Q: The target is a bacterial DUF2442 domain-containing protein: MVKVISVLPKDNYQLFVKLSNGKEGYFDISPYLEKGIFQELKDKNYFTQVKLVFGGIAWPHSQDFSGDTIEYEMQESQIA

The starting antibody Fv, with heavy (HC) and light (LC) chains each numbered sequentially, is: VH: QVQLQESGPGLVKPSQTLSLTCSFSGFSLDTPFARVGWIRQPSGKGLEWLAYIFDDGNTAYNPSLKSRLTISKDTSKNQVSLKITSVTAADTAVYFCARIKGTTFAYWGQGTLVTVSS VL: DIQMTQSTSSLSASVGDRVTITCRASQRIDNRLAWYQQKPGKAVKLLIYYASVLASGVPSRFSGSGSGTDYTLTISSLQQEDFATYFCQQSNKKTTTFGQGTKLEIK

In silico complex, binder last:
């Protein structure tokens, strides 16, 4: 099971993430902003409250993504 | 390894419905938030996004074409389909499907040519 | 709609050259800009996303820069396999649009 070891909120609803398997890159939340409870993430002040939870990420009102989902959906960046 | 392949009719007559199928491997639409989309390229022209579909069946369409487009999926077969109704010569293009991550087309098929001709 | 303009449709260069390809948006796009490489008979390849982030598996001779409305793809030392057509893509709003492409040809 892949874990998120670092999450940093960025502009335009993007999260820079580092994973336990050495992958890093951007997980873009913008496609999900119309889906149910994820609509609250449109508030940029709330968006920045993301935290690491049980190897994934979560916001205070229970929006969450597992580490495996993030690995699957993120764009991996080339590490210099 | 992610791979996608388009299949289509090759030739379609004007006013008919164009049907396309994207078959893919190396990922699944069982996975939360996964998306597949369609892009086309008329000969000698740029690329035009058409539609995409999420794992949960939610869809998005290019607004200029929305009334003629239908995207659907068959998750168990790893297939996504696109239909375009009432085709004209303007619909002649190479059609690509792609796995979408965020707002980018991360992996593309090789494309399939569809010609609309009477 | 946000229009994307690649002012150069065709560019000639030699192996080893430093090449730049430009893309201009009709309005600010907040770095939601990607670059793609297209070769005949091959799948289109993502090179750069978020204006400057190199996609995994893409050679380090490729780089992206720019902000606001003006964006650039740079190939620092052109290789034989880099002769292709390059497209930019914006995704700042609900719709996504592409530039018309810049064909990079051997001199």
């Amino acid at each position: 099971m892949v874990k998120v070891i670092s999450v940093l909120p960025k502009d335009n609803y993007q999260l820079f993430v580092k994973l336990s398997n050495g992958k890093e890159g951007y997980f873009d939340i913008s496609p999900y902003l119309e889906k149910g409870i994820f609509q609250e993430l449109k508030d940029k002040n709330y968006f920045t409250q993301v935290k690491l939870v049980f190897g994934g990420i979560a916001w205070p009102h229970s929006q969450d993504f597992s580490g495996d989902t993030i690995e699957y959906e993120m764009q991996e960046s080339q590490i210099a | 390894q992610v791979q996608l392949q388009e299949s289509g009719p090759g030739l379609v007559k004007p006013s008919q419905t164009l049907s396309l199928t994207c078959s893919f491997s190396g990922f699944s639409l069982d996975t939360p938030f996964a998306r597949v989309g369609w892009i086309r390229q008329p000969s000698g022209k740029g690329l035009e996004w058409l539609a995409y579909i999420f794992d949960d069946g939610n869809t998005a369409y290019n607004p200029s074409l929305k009334s003629r487009l239908t995207i659907s999926k068959d998750t168990s077969k790893n297939q996504v389909s696109l239909k375009i109704t009432s085709v004209t010569a303007a619909d002649t293009a190479v059609y690509f499907c792609a796995r979408i991550k965020g707002t980018t087309f991360a992996y593309w098929g090789q494309g399939t040519l569809v010609t609309v001709s009477s | 709609d946000i229009q994307m303009t690649q002012s150069t449709s065709s560019l000639s260069a030699s192996v080893g050259d430093r090449v730049t390809i430009t893309c201009r948006a009709s309005q600010r796009i907040d770095n939601r800009l990607a670059w793609y490489q297209q070769k005949p008979g091959k799948a289109v390849k993502l090179l750069i996303y978020y204006a400057s982030v190199l996609a995994s598996g893409v050679p380090s001779r490729f780089s992206g820069s720019g902000s606001g409305t003006d964006y650039t793809l740079t190939i620092s030392s052109l290789q034989q396999e880099d002769f292709a057509t390059y497209f930019c893509q914006q995704s700042n709003k609900k719709t996504t649009t592409f530039g018309q492409g810049t064909k990079l040809e051997i001199k």

A: All structures and binding effects here are computed predictions, not laboratory measurements.

Q: What does HC Asn58Asp, in CDR-H2, do?

A: It is predicted to be beneficial and joins the parent sequence. The asparagine only grazes target Lys35, whereas aspartate forms a salt bridge with it, as HC Asp56 already does. Adding a complementary charge with little change in size probably explains the gain.

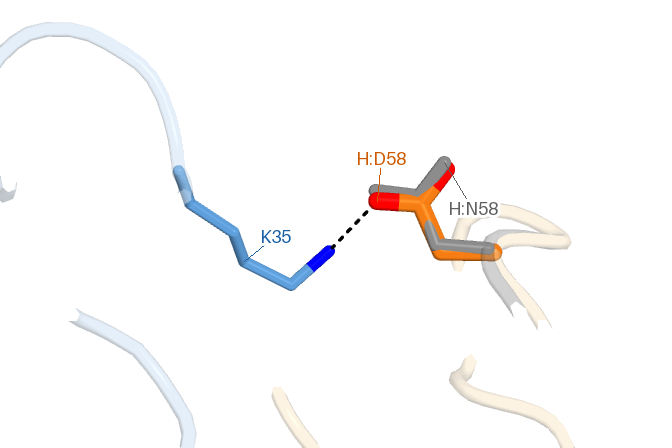
HC Asn58Asp beside target Lys35, with the old side chain gray, the new one orange and the target blue. Dashes in these pictures mark polar contacts in a single prediction; some don't hold up in repeat predictions, and the text doesn't count them.

Q: What about HC Lys101Trp in CDR-H3, with LC Asp30Asn/Tyr49Glu in CDR-L1 and the framework?

A: The calculation strongly disfavors them and finds no reliable binding pose. In the parent, HC Lys101 rests against target Glu73, and LC Asp30 makes a backbone hydrogen bond to target Asn12. LC Tyr49 lies against target Tyr26 and Gln75, hydrogen-bonding to the latter's backbone. Losing that ring could be costly, but no single swap can be blamed.

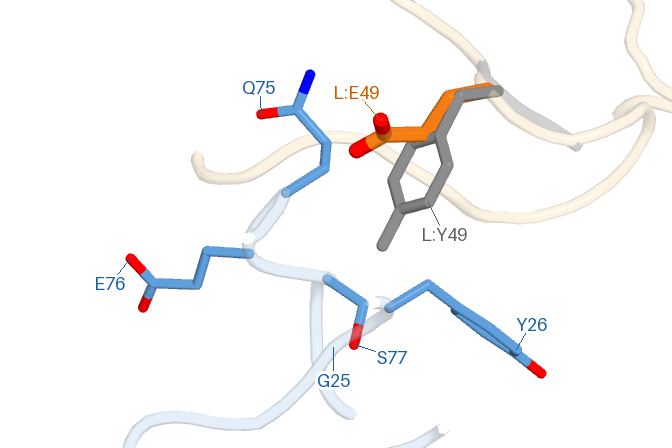
LC Tyr49Glu overlaid on the parent's pose, near target Tyr26 and Gln75.

Q: How does HC Phe54Glu in CDR-H2 fare with LC Ala55Arg in CDR-L2?

A: The pair is predicted to be highly deleterious, leaving no trustworthy complex. HC Phe54 sits against target Pro31, Tyr32 and Lys35, whose rings and aliphatic stretch probably suit phenylalanine better than a carboxylate. LC Ala55 only brushes target Glu76 and Gln78, and its share of the loss is unknown.

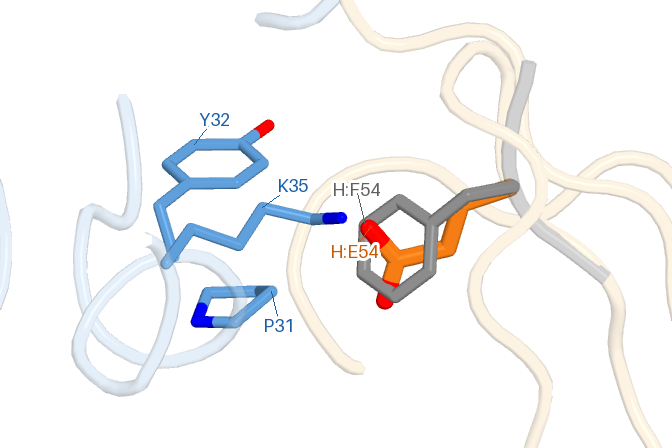
HC Phe54Glu overlaid on the parent's pose, near target Pro31, Tyr32 and Lys35.

Q: And HC Phe33Ser, in CDR-H1?

A: It is strongly disfavored. The phenylalanine nestles among target Tyr32, Phe38, Phe65 and Thr69, while serine contacts only target Glu73. HC Phe54 also loses target Tyr32. A new salt bridge from HC Arg35 to target Glu73 apparently cannot make up for vacating this aromatic patch.

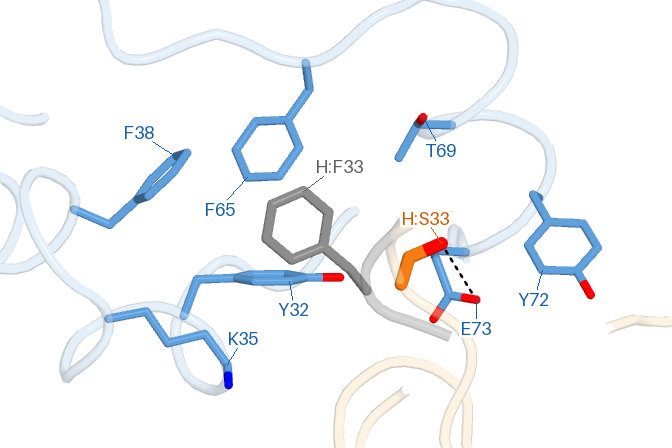
HC Phe33Ser with target Tyr32, Phe38, Phe65, Thr69 and Glu73.

Q: What happens with HC Phe54Thr?

A: A large deleterious effect is predicted, and the antibody cannot be placed with confidence. Threonine is probably too small to cover target Pro31, Tyr32 and Lys35 as the ring does.

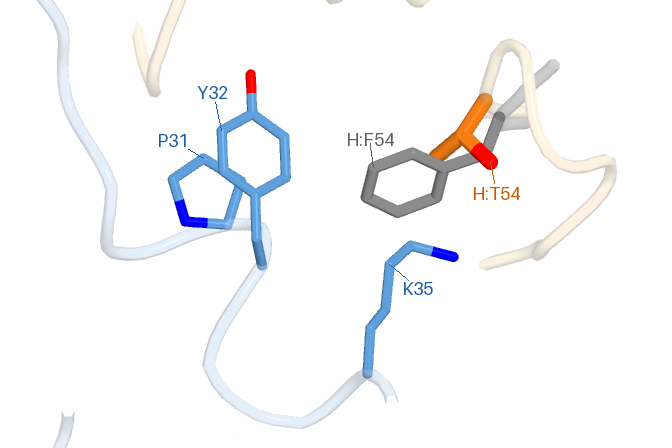
HC Phe54Thr overlaid on the parent's pose, near target Pro31, Tyr32 and Lys35.

Q: How about HC Thr104Gln, in CDR-H3?

A: This step is predicted to be neutral, so the parent sequence stays. Threonine's hydrogen bond to target Gln75 gives way to a glancing contact, and LC Tyr50 loses its bond to the backbone of target Asp11. Neither bond seems decisive here.

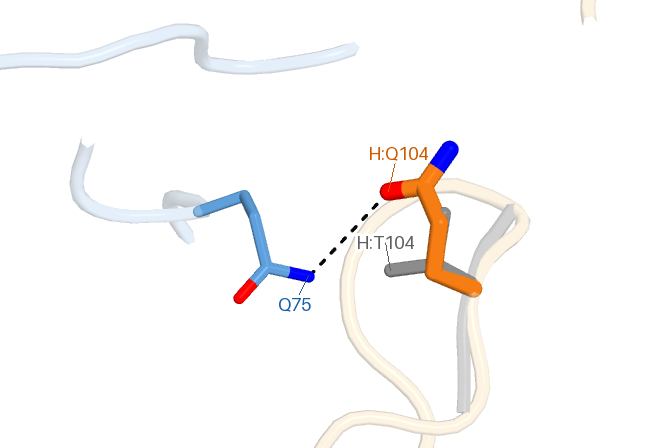
HC Thr104Gln beside target Gln75.

Q: What does HC Asp56Met do in CDR-H2?

A: The calculation heavily disfavors it and gives no dependable pose. Uncharged methionine cannot keep the salt bridge to target Lys35, and HC Asp58 alone appears insufficient to hold that lysine.

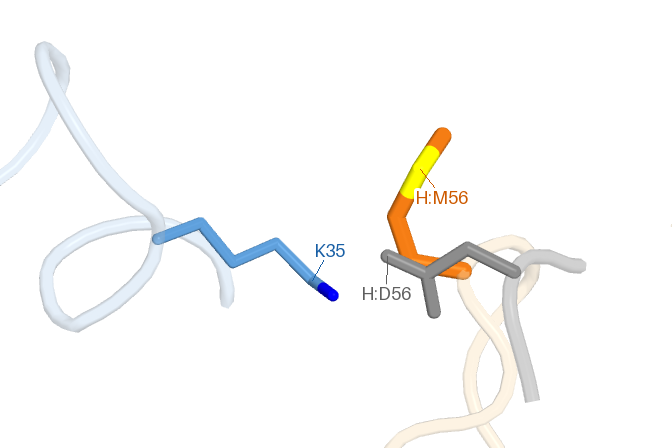
HC Asp56Met overlaid on the parent's pose, near target Lys35.

Q: And HC Thr31Ile/Phe54Pro, across CDR-H1 and CDR-H2?

A: They are predicted to be very deleterious. Isoleucine keeps threonine's contact with target Tyr72, but proline gives up target Pro31, Tyr32 and Lys35. HC Phe33 also loses target Phe38, and HC Thr104 its bond to target Gln75. The missing ring is a plausible cause, though the swaps are not separated.

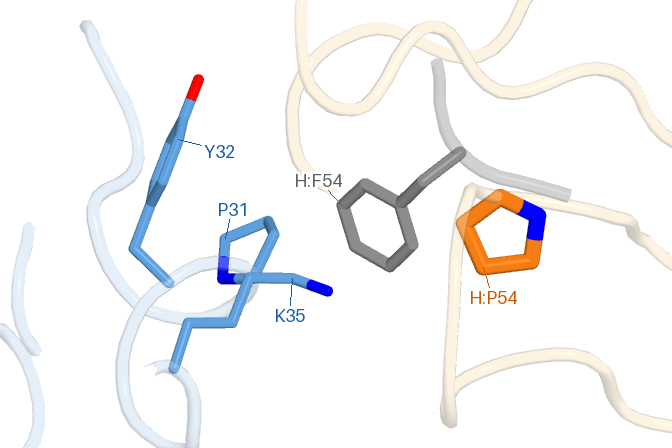
HC Phe54Pro with target Pro31, Tyr32 and Lys35.

Q: What if HC Phe54Glu comes with LC Lys94Ser, in CDR-L3?

A: This pairing is also strongly disfavored, with no convincing bound arrangement. LC Lys94 has no lasting contact with the target, so suspicion falls on the lost HC Phe54 packing, common to both glutamate variants.

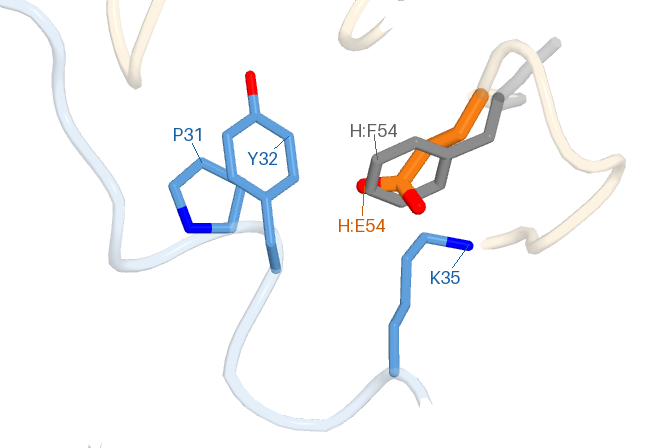
HC Phe54Glu overlaid on the parent's pose, near target Pro31, Tyr32 and Lys35.

Q: How does HC Phe33Ile/Ala34Asn in CDR-H1 do with LC Lys94Pro?

A: The prediction is sharply deleterious, and the pose is uncertain. Isoleucine is hydrophobic but may fit the target's aromatic patch less well than a flat ring. HC Ala34 only skims target Glu73 and LC Lys94 makes no stable contact, yet either swap could reshape a loop.

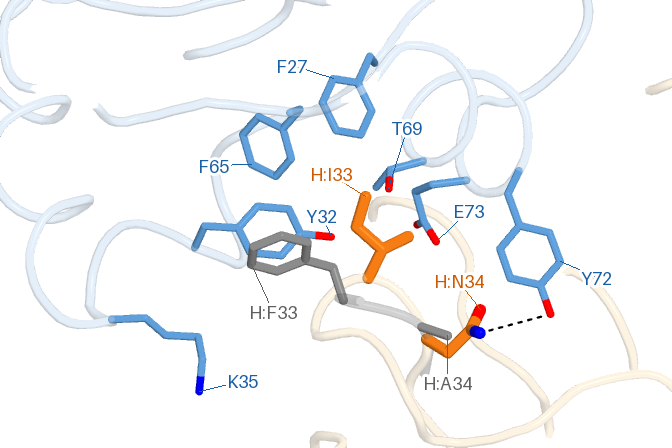
HC Phe33Ile/Ala34Asn with target Tyr32, Phe65, Thr69 and Glu73.

Q: What about HC Thr31Arg with LC Ala55Lys?

A: The calculation favors this step, and both swaps enter the parent sequence. Arginine still leans on target Tyr72, while lysine extends alanine's faint contacts to the whole stretch from target Gln75 to Gln78. HC Arg99 gains packing with target Tyr72 and HC Lys101 with target Gln75, which LC Leu46 loses. Added positive charge may suit nearby target Glu73 and Glu76, but neither swap can be credited alone.

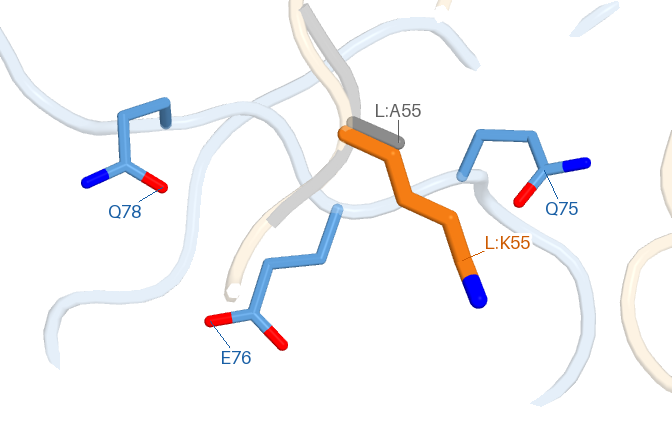
LC Ala55Lys with target Gln75, Glu76 and Gln78.

Q: And HC Arg35Phe/Ile100Asn, in CDR-H1 and CDR-H3, with LC Tyr50Trp in CDR-L2?

A: Together they are heavily disfavored, and no reliable complex emerges. In the parent, HC Arg35 meets target Pro31 and HC Ile100 grazes target Glu73. LC Tyr50 lies against target Gln14 and Tyr26 and hydrogen-bonds to the backbone of target Asp11. Tryptophan is bulkier and lacks the hydroxyl, one of several possible causes.

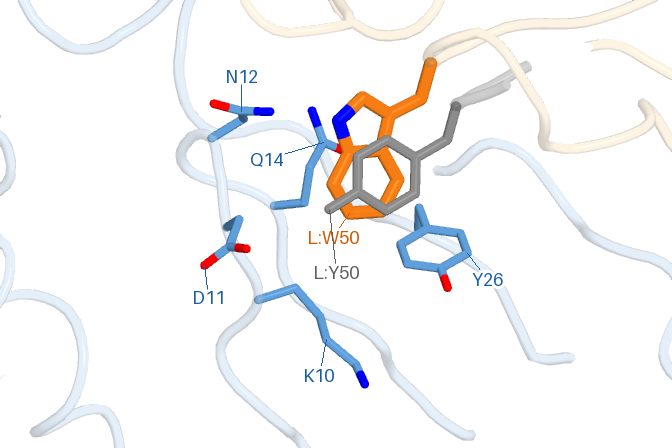
LC Tyr50Trp with target Asp11, Gln14 and Tyr26.

Q: What comes of HC Phe33Arg/Gly102Tyr, in CDR-H1 and CDR-H3, with LC Leu54Gln in CDR-L2?

A: They are predicted to be severely deleterious, with no credible pose. Arginine would bring charge into the aromatic patch, and tyrosine might crowd target Asp28, Pro31 and Glu73, which the glycine just reaches. LC Leu54 holds target Gln78 through packing and a backbone hydrogen bond. Any of these swaps could contribute.

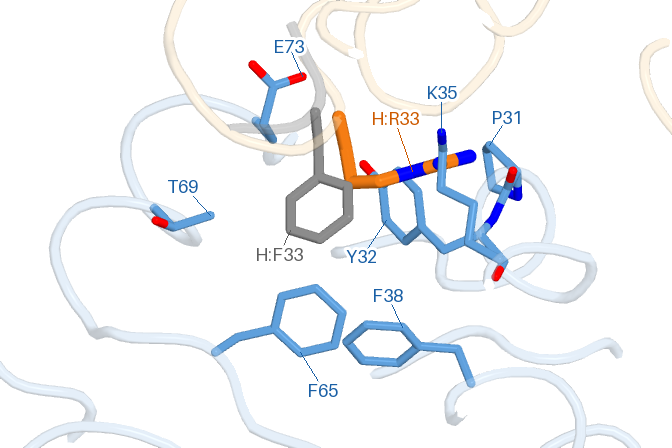
HC Phe33Arg overlaid on the parent's pose, near target Tyr32, Phe38 and Phe65.

Q: What does HC Asp30Ser do in CDR-H1?

A: It comes out neutral in the calculation and is not kept. Neither side chain makes a persistent contact with the target, which fits that result.

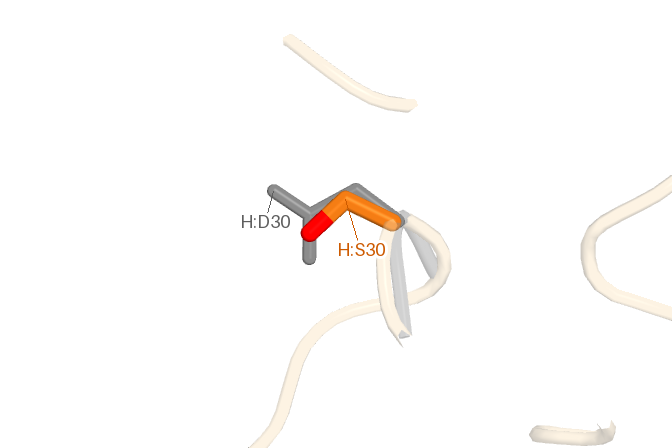
HC Asp30Ser, with no target residue close enough to draw.

Q: And HC Thr104Phe?

A: The calculation strongly disfavors it and cannot settle on a pose. Phenylalanine's side chain cannot hydrogen-bond to target Gln75, but glutamine loses that bond without penalty in the earlier step. The bulky, nonpolar ring is therefore the likelier problem.

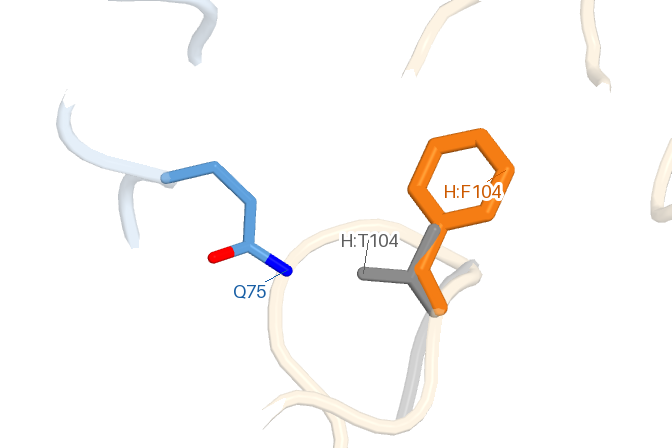
HC Thr104Phe overlaid on the parent's pose, near target Gln75.

Q: How does HC Asp30Ser/Thr104Gln fare with LC Thr95Pro, in CDR-L3?

A: The combination is predicted to be beneficial and becomes the parent sequence. Here HC Gln104 keeps the hydrogen bond to target Gln75, and LC Leu46 regains its contact with that residue. HC position 30 and LC position 95 have no steady hold on the target before or after. Each HC swap is neutral alone, so proline may help by stiffening its loop, or the swaps may cooperate. The contacts do not settle this.

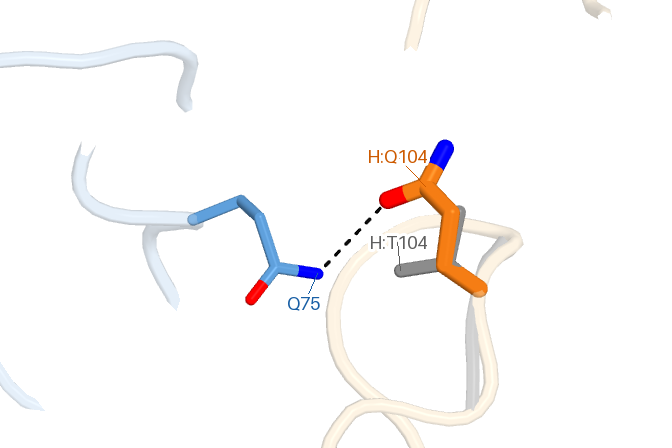
HC Thr104Gln beside target Gln75.

Q: What about HC Phe54Arg?

A: It is strongly disfavored, with no dependable binding mode. Arginine removes the ring that covers target Pro31 and Tyr32, and its charge may also repel target Lys35.

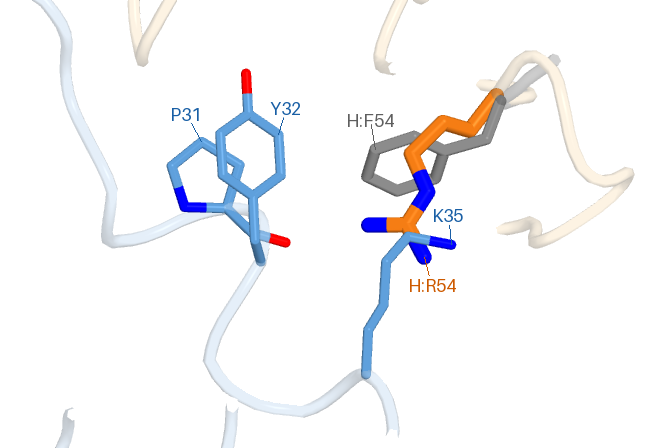
HC Phe54Arg overlaid on the parent's pose, near target Pro31, Tyr32 and Lys35.

Q: Which design ranks best overall?

A: The one carrying HC Asp30Ser/Thr31Arg/Asn58Asp/Thr104Gln and LC Ala55Lys/Thr95Pro. The calculation strongly favors it over the start and models its interface with confidence. Its sequence is: VH: QVQLQESGPGLVKPSQTLSLTCSFSGFSLSRPFARVGWIRQPSGKGLEWLAYIFDDGDTAYNPSLKSRLTISKDTSKNQVSLKITSVTAADTAVYFCARIKGTQFAYWGQGTLVTVSS VL: DIQMTQSTSSLSASVGDRVTITCRASQRIDNRLAWYQQKPGKAVKLLIYYASVLKSGVPSRFSGSGSGTDYTLTISSLQQEDFATYFCQQSNKKPTTFGQGTKLEIK

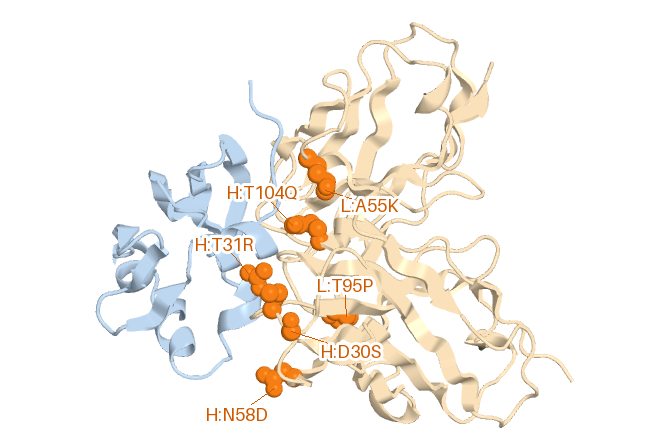
The final complex, with the target pale blue, the antibody pale orange and changed side chains as orange spheres.

Q: What does this target want from a binder?

A: The predictions favor phenylalanine at HC 33, against target Tyr32, Phe38 and Phe65, and at HC 54, over target Pro31, Tyr32 and Lys35. They also favor aspartates at HC 56 and 58 to pair with that lysine.

Around this core, the best model has HC Arg31 and Arg99 on target Tyr72, with HC Arg99 and LC Arg32 forming salt bridges to target Glu73 and Asp28, respectively. LC Tyr49 and Tyr50 cover target Tyr26, and the backbone around CDR-L2 bonds to target Glu76 and Gln78. None of these positions is varied alone, so their individual importance is less certain.

Beside target Gln75, the predictions favor polar threonine or glutamine at HC 104. They argue against phenylalanine there, against removing the charge at HC 56, and against trading either core phenylalanine for a small or charged side chain.